The binder covers a mostly helical surface near the N-terminus of its target, a TetR/AcrR family transcriptional regulator from Bacteroidales, where hydrophobic side chains lie among charged residues and serine-containing loops. The binder is a 112-residue nanobody (VHH), numbered sequentially rather than by an antibody scheme.

Target sequence: MEQTSISSEAYIRLLDAIFPIILKNGMKATTMDKVAACLSMSKRTLYEIFDSKEEMLKQVIGYSHKKHIENLCRIFKEADTVMEAFYLTLKTHQSVMGQASAAFYQEMDSSYARLRPVYDNQSDTWQRNMLKAIDDGIKQGVFRSDVNYPILLRMFRIQMESLKRMEEFLPQDVTLNEAFDTISIIFLRSIASQEGAKILERIKNSYS

Starting nanobody: EVQLVESGGGLVQAGGSLRLSCVASGIDVEDDLLAWYRQPPGNERDWVATIFGGHTNYADSVKGRFTVSRDNAKNTLYLQMNSLEPEDTATYYCWDAFGKIWGQGTLVTVSS

Predicted starting complex, target first:
Amino acid sequence: MEQTSISSEAYIRLLDAIFPIILKNGMKATTMDKVAACLSMSKRTLYEIFDSKEEMLKQVIGYSHKKHIENLCRIFKEADTVMEAFYLTLKTHQSVMGQASAAFYQEMDSSYARLRPVYDNQSDTWQRNMLKAIDDGIKQGVFRSDVNYPILLRMFRIQMESLKRMEEFLPQDVTLNEAFDTISIIFLRSIASQEGAKILERIKNSYS
Amino acid sequence: EVQLVESGGGLVQAGGSLRLSCVASGIDVEDDLLAWYRQPPGNERDWVATIFGGHTNYADSVKGRFTVSRDNAKNTLYLQMNSLEPEDTATYYCWDAFGKIWGQGTLVTVSS
């Protein structure tokens, strides 16, 4: 039972409004004063909703992760093929990556690691889920079957994590989003069957 | 898309009262973080009042004189302004904090 003087919808909207502030500034710099100022609300009201900064961060990050997982489930349920599901998943990651600061990632790896969602901490679970999805794509005829997927998925994940942390090694005229998009499309093309490649190009045109 | 349309501004004598309205579309005022700001002639916008669920907050300069409220059935935010002073002369704006959307404003002039 909700205990506050705000509705469940208002609470969820508040969590959604705070998350970009956390992404942009990192957890350390996201003070109760900063959130209150950004949202034109009093610090008193914020403390009536969240017992502490720690609780606020936990609720916002936890809800954002839950929402992300639900969106992934929806994408895989509604997509015509696993190729489309993978494309949309990567575009979702690109959107979040474009908003996030280096401070956010560094702090999540270190001083605020306790706030990481459980699924992000378990790489074996991620890989197992991806291999299941790849098998479905092979059965659909959109992914090729002659690839060492356990190795490829691990290397792809290493590439993505490195991009988040080593932006300084990109050419000066290349943004992080451009690098992510390039690597993501190359990845999808590398696993595509002949039919999957046609589907990928059609999807790119309809969503661009 | 979110739209906010203010009304109810006008000319009023010092000590008088006025009620401003802000009709919202694209959001439910019940579930949003909404505020009133005002911009005195030749000055920057100043925060006046905020409403979020059952929580209301007021600038010190208006506390006790102004009341923010809403009518969920009409999807409308109100600012009741009592004991008006010439210093309250400004264009009053409605603000949706979650959507980052301003209304067009309504002018309030308080004559001495």

On the target, the site comprises the loop from T4 to S7, helical residues E9, A10, R13, L14, A17, C38 and L39, the loop from S40 to S42, and helical residues T45, E48 and I49. All structures and effects described here are computed, with no laboratory measurement. Each mutant is compared with the parent sequence, meaning the best design up to that point. Mutations always refer to the binder.

## Mutant 1: G53A and G54D

With G53A and G54D in CDR2, the modelled complex seems much more loosely bound. In the parent, G53 grazes target S5 and I6, and G54 forms a backbone-to-backbone hydrogen bond with S5. The mutant has no reliable placement. Added side chains may crowd or reshape this turn, but their effects cannot be separated.

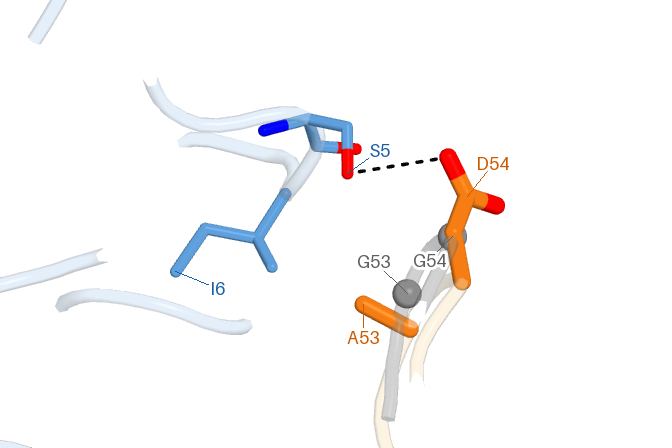
G53A and G54D beside target S5 and I6, with old side chains gray, new ones orange and target residues blue. In every panel, a dashed line is a polar contact in that particular model; the text goes by what most predictions agree on, which may be fewer bonds.

## Mutant 2: T50R

According to the prediction, T50R makes the binder far worse at holding the target. T50, in CDR2, hydrogen-bonds to the backbone of target S40, whereas the arginine mutant finds no convincing position. A long, charged side chain probably cannot fit where a short hydroxyl-bearing one reaches the backbone.

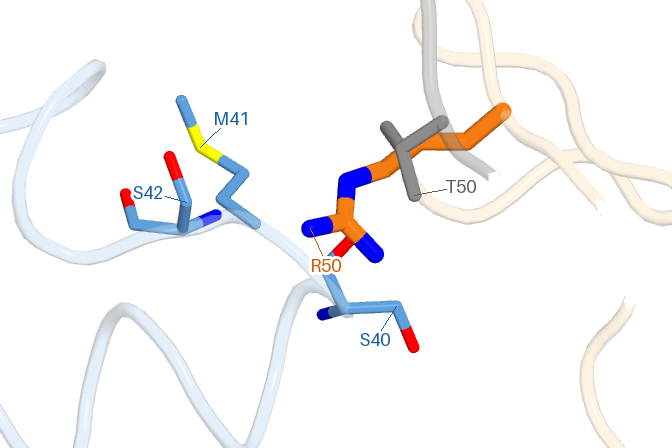
T50R near target S40, M41 and S42.

## Mutant 3: G54Y and N57Y

The CDR2 pair G54Y and N57Y is predicted to reduce affinity sharply. Besides the backbone bond from G54 to target S5, the parent has N57 hydrogen-bonded to target S42 and T45. The mutant's binding mode is unresolved. Either aromatic ring could be too bulky for these close polar contacts.

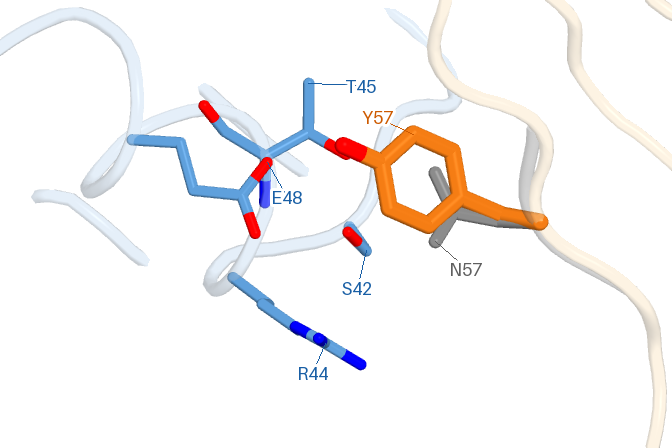
N57Y, overlaid on the parent's pose, near target S42, R44, T45 and E48.

## Mutant 4: F98L

Once F98L is introduced in CDR3, the nanobody is expected to be a much weaker binder. F98 lies against R13, L14 and A17 on a target helix, and with leucine no dependable complex emerges. Hydrophobicity alone appears insufficient, perhaps because leucine lacks the ring's broad, flat face.

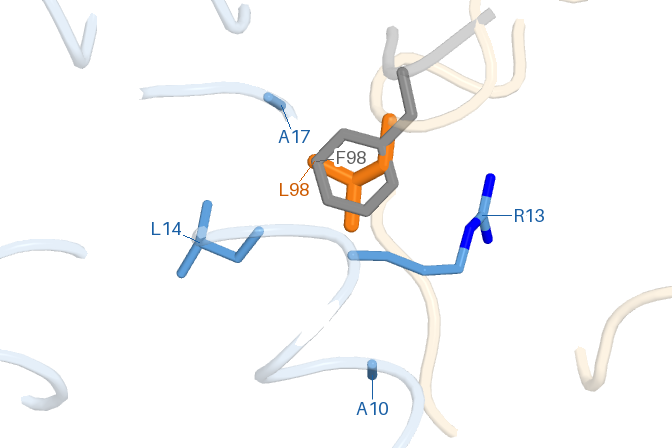
F98L facing target A10, R13, L14 and A17.

## Mutant 5: D31L and F98E

The binder with D31L in CDR1 and F98E in CDR3 is a far weaker predicted hit than the parent. D31 normally hydrogen-bonds to target S7 and rests against E9 and A10. The mutant cannot be docked with confidence. Placing a carboxylate on the nonpolar patch that F98 covers is a plausible cause, although D31L may contribute.

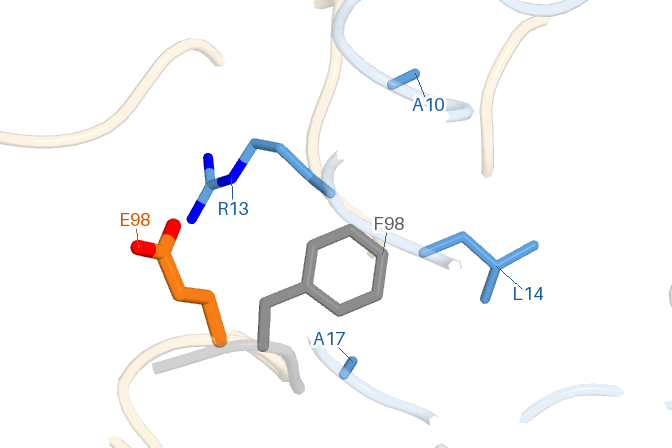
F98E, overlaid on the parent's pose, near target A10, R13, L14 and A17.

## Mutant 6: W95H

With W95H in CDR3, the modelled complex seems about as tightly bound as before. W95 only brushes target S40, and histidine makes no persistent contact. Elsewhere, binder L33 gains packing against target L39, and F52 against M41. The large ring appears dispensable in this parent, which is retained.

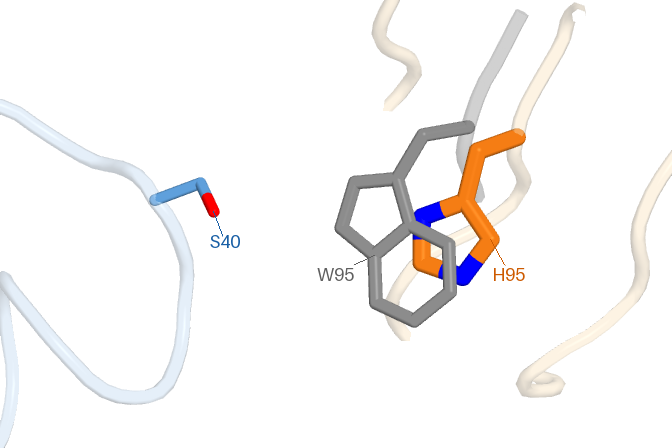
W95H beside target S40.

## Mutant 7: F98Y

According to the prediction, F98Y leaves the binder much less able to hold the target. The CDR3 ring's fit against target R13, L14 and A17 gives way to an uncertain arrangement. Tyrosine adds only a hydroxyl, which suggests that the patch lacks either room or a partner for that group.

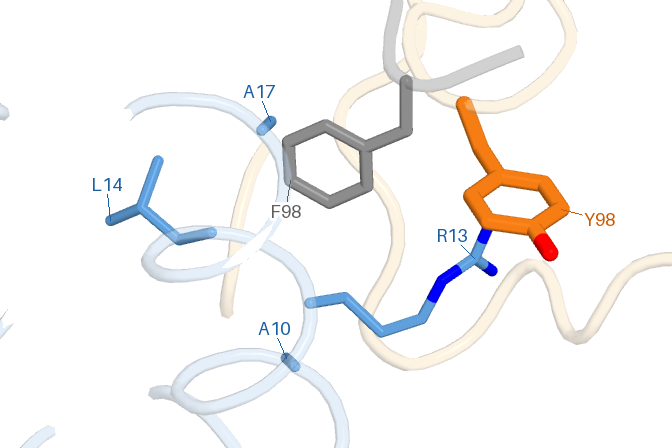
F98Y, overlaid on the parent's pose, near target A10, R13, L14 and A17.

## Mutant 8: L33M

L33M, in CDR1, is predicted to lower affinity greatly. L33 sits against target M41, but the methionine mutant has no well-defined position. The contacts do not explain so large an effect from a conservative change, though leucine's branched shape may matter.

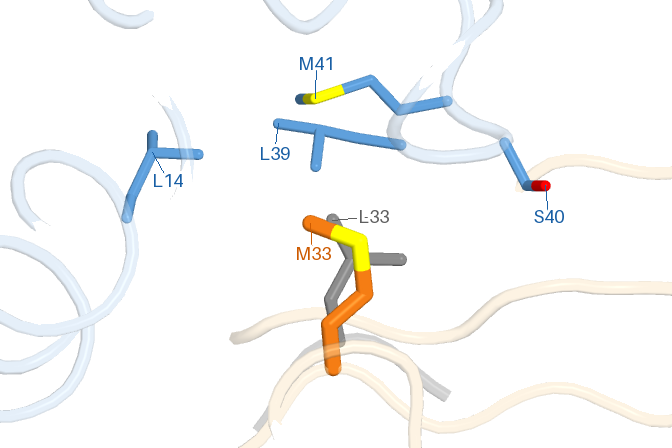
L33M among target L14, L39, S40 and M41.

## Mutant 9: A97S

Once A97S is introduced in CDR3, the nanobody is predicted to become a tighter binder. Alanine makes only glancing contact with target L39, whereas serine packs against it and hydrogen-bonds to its backbone. The small hydroxyl plausibly satisfies an exposed backbone group while adding little bulk. This mutant becomes the parent sequence. In its model, binder F52 also touches target M41, and N57 hydrogen-bonds to R44 instead of S42 and T45.

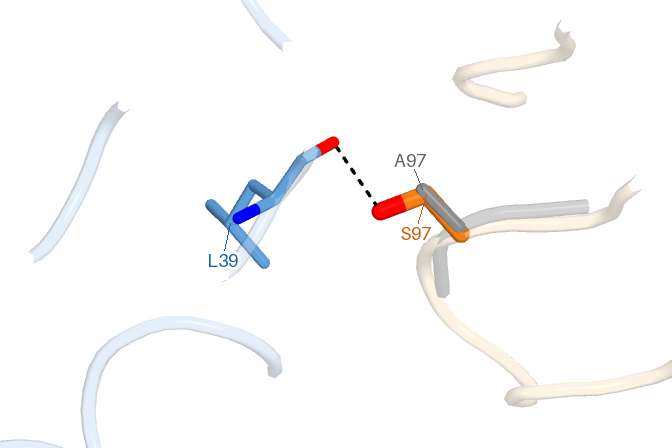
A97S beside target L39.

## Mutant 10: D32N and F98Y

The binder with D32N in CDR1 and F98Y in CDR3 is a much weaker predicted hit than the new parent. D32 forms a salt bridge with target R13, which F98 also contacts, and the mutant yields no trustworthy complex. Asparagine removes the charge, but F98Y alone was already strongly unfavorable, so the cost of D32N is unknown.

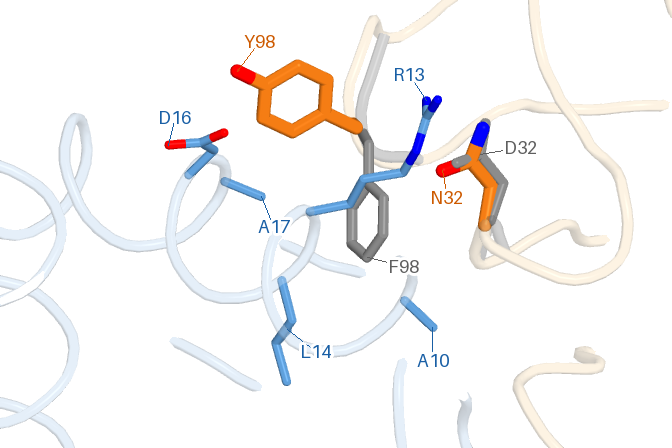
D32N and F98Y, overlaid on the parent's pose, near target A10, R13, L14, D16 and A17.

## Mutant 11: D31T

With D31T in CDR1, the complex seems just as tightly bound in the prediction. Threonine keeps the packing against target E9 and A10 but loses the hydrogen bond to S7. That bond may be worth little, or removing a negative charge near E9 may offset its loss. D31T is not carried forward.

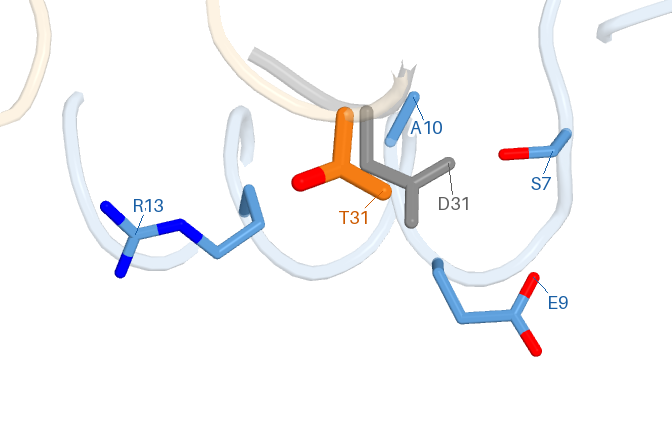
D31T near target S7, E9, A10 and R13.

## Mutant 12: L33W and G54A

According to the prediction, L33W in CDR1 with G54A in CDR2 makes the binder far worse at holding the target. The parent uses these positions to reach target M41 and the S5 backbone, while the mutant's placement is indeterminate. Tryptophan may overfill a site that already disfavors methionine, but neither mutation is tested alone.

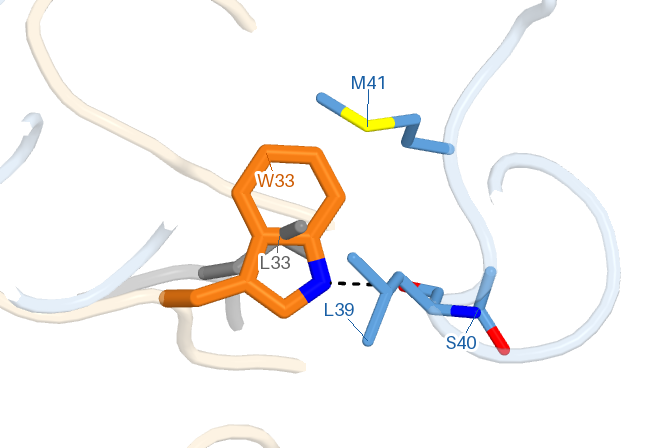
L33W near target L39, S40 and M41.

## Mutant 13: F52V and N57K

The CDR2 pair F52V and N57K is predicted to reduce affinity severely. F52 fills a hydrophobic patch formed by target I6, A10, L14, M41 and I49, and N57 bonds to R44. No credible arrangement replaces these contacts. Valine could leave a cavity and lysine could repel R44, so either may be responsible.

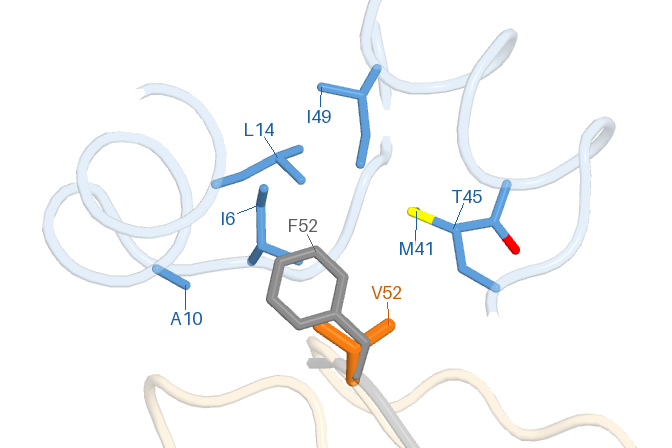
F52V, overlaid on the parent's pose, among target I6, A10, L14, M41, T45 and I49.

## Mutant 14: L33F and F98W

Once L33F in CDR1 and F98W in CDR3 are introduced, predicted binding becomes far weaker. Both enlarge side chains that already touch the target, L33 at M41 and F98 at R13, L14 and A17. The mutant does not settle reliably on the site. Crowding is possible at either position, and both are sensitive to subtler changes.

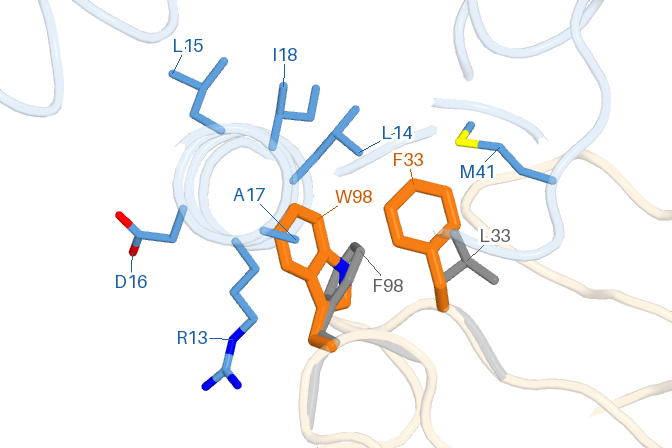
L33F and F98W, overlaid on the parent's pose, near target R13, L14, A17 and M41.

## Mutant 15: D32I

The binder with D32I in CDR1 is a far weaker predicted hit than the parent. Isoleucine cannot form the salt bridge to target R13, and the modelled orientation becomes uncertain. This single mutation supports the importance of the aspartate, although it changes shape as well as charge.

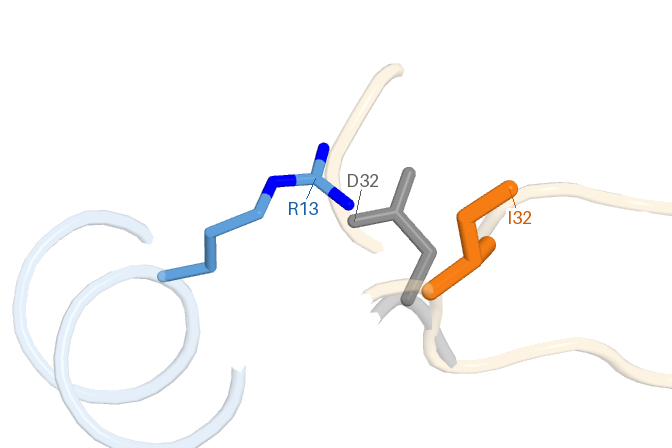
D32I facing target R13.

## Mutant 16: I27L

With I27L in CDR1, the modelled complex seems neither more nor less tightly bound. I27 only skims target R13, and leucine has no lasting contact, while binder N57 gains packing against target S42. Position 27 appears peripheral enough to accept a similar side chain. The parent is kept.

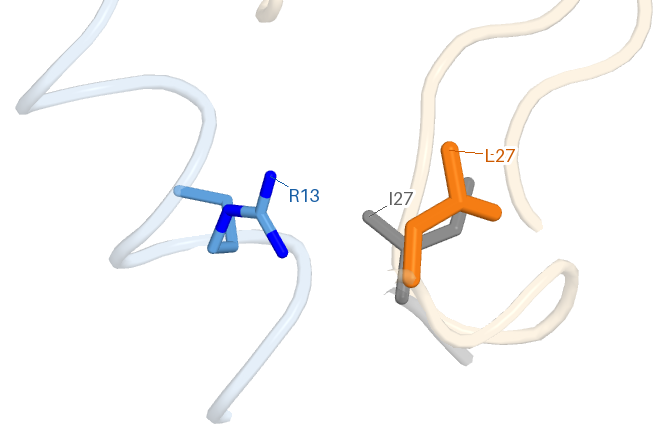
I27L near target R13.

## Mutant 17: I27F and F52L

According to the prediction, I27F in CDR1 with F52L in CDR2 greatly weakens the binder's hold. In the parent, I27 lies at the rim near target R13, and F52 occupies the hydrophobic patch around I6, L14 and I49. The mutant's position is poorly determined. Losing the F52 ring seems the likelier cause, but the larger residue at 27 could also disturb CDR1.

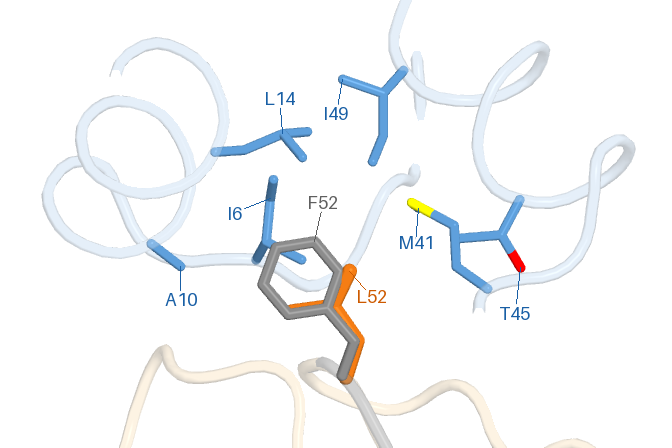
F52L, overlaid on the parent's pose, among target I6, A10, L14, M41, T45 and I49.

## Mutant 18: G54E and N57D

The CDR2 pair G54E and N57D is predicted to enhance affinity for the target. E54 keeps the backbone hydrogen bond to target S5 and adds packing against it, so glycine is not essential here. D57 exchanges the bond to R44 for hydrogen bonds to S42 and T45, and also rests against S42. Binder W95 gains a hydrogen bond to target S40. A carboxylate suits the S42 and T45 hydroxyls, and nearby R44 may favor its charge, but neither mutation can be credited alone. Both are carried forward.

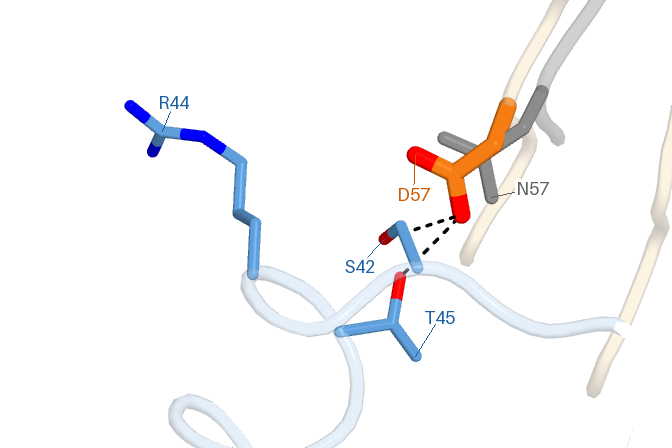
N57D beside target S42, R44 and T45.

## What the predictions favor

The best design combines A97S, G54E and N57D. It is predicted to bind far better than the starting nanobody, with moderate confidence in the modelled interface.

Final nanobody: EVQLVESGGGLVQAGGSLRLSCVASGIDVEDDLLAWYRQPPGNERDWVATIFGEHTDYADSVKGRFTVSRDNAKNTLYLQMNSLEPEDTATYYCWDSFGKIWGQGTLVTVSS

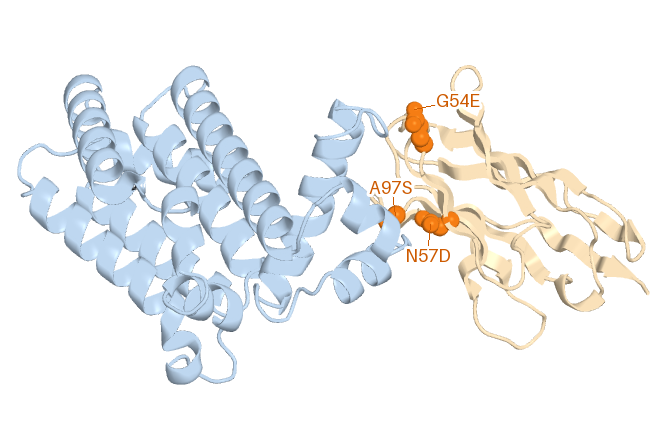
The final complex, with the target pale blue, the binder pale orange and side chains that differ from the start as orange spheres.

The predictions favor a closely fitted hydrophobic center: phenylalanine at binder position 98 against target R13, L14 and A17, leucine at 33 against M41, and probably phenylalanine at 52 against I6, A10, L14 and I49, although 52 is only varied in pairs.

Around that center, they favor short polar side chains. Binder D32 pairs with target R13, while T50 and S97 bond to the backbones of S40 and L39. D57 at target S42 and T45 is favored together with E54 at S5. The final model also has hydrogen bonds from binder H55 to target S5 and E48, Y37 to S40, and K100 to the C38 backbone, none of them tested by mutation. Positions 27, 31 and 95 tolerate the single substitutions tried, without predicted gain.

The predictions argue against arginine at 50, a hydrophobic replacement for D32, and even conservative changes to L33 or F98. This surface appears to suit a binder that preserves its hydrophobic fit and adds hydrogen bonds along the target's L39 to T45 segment.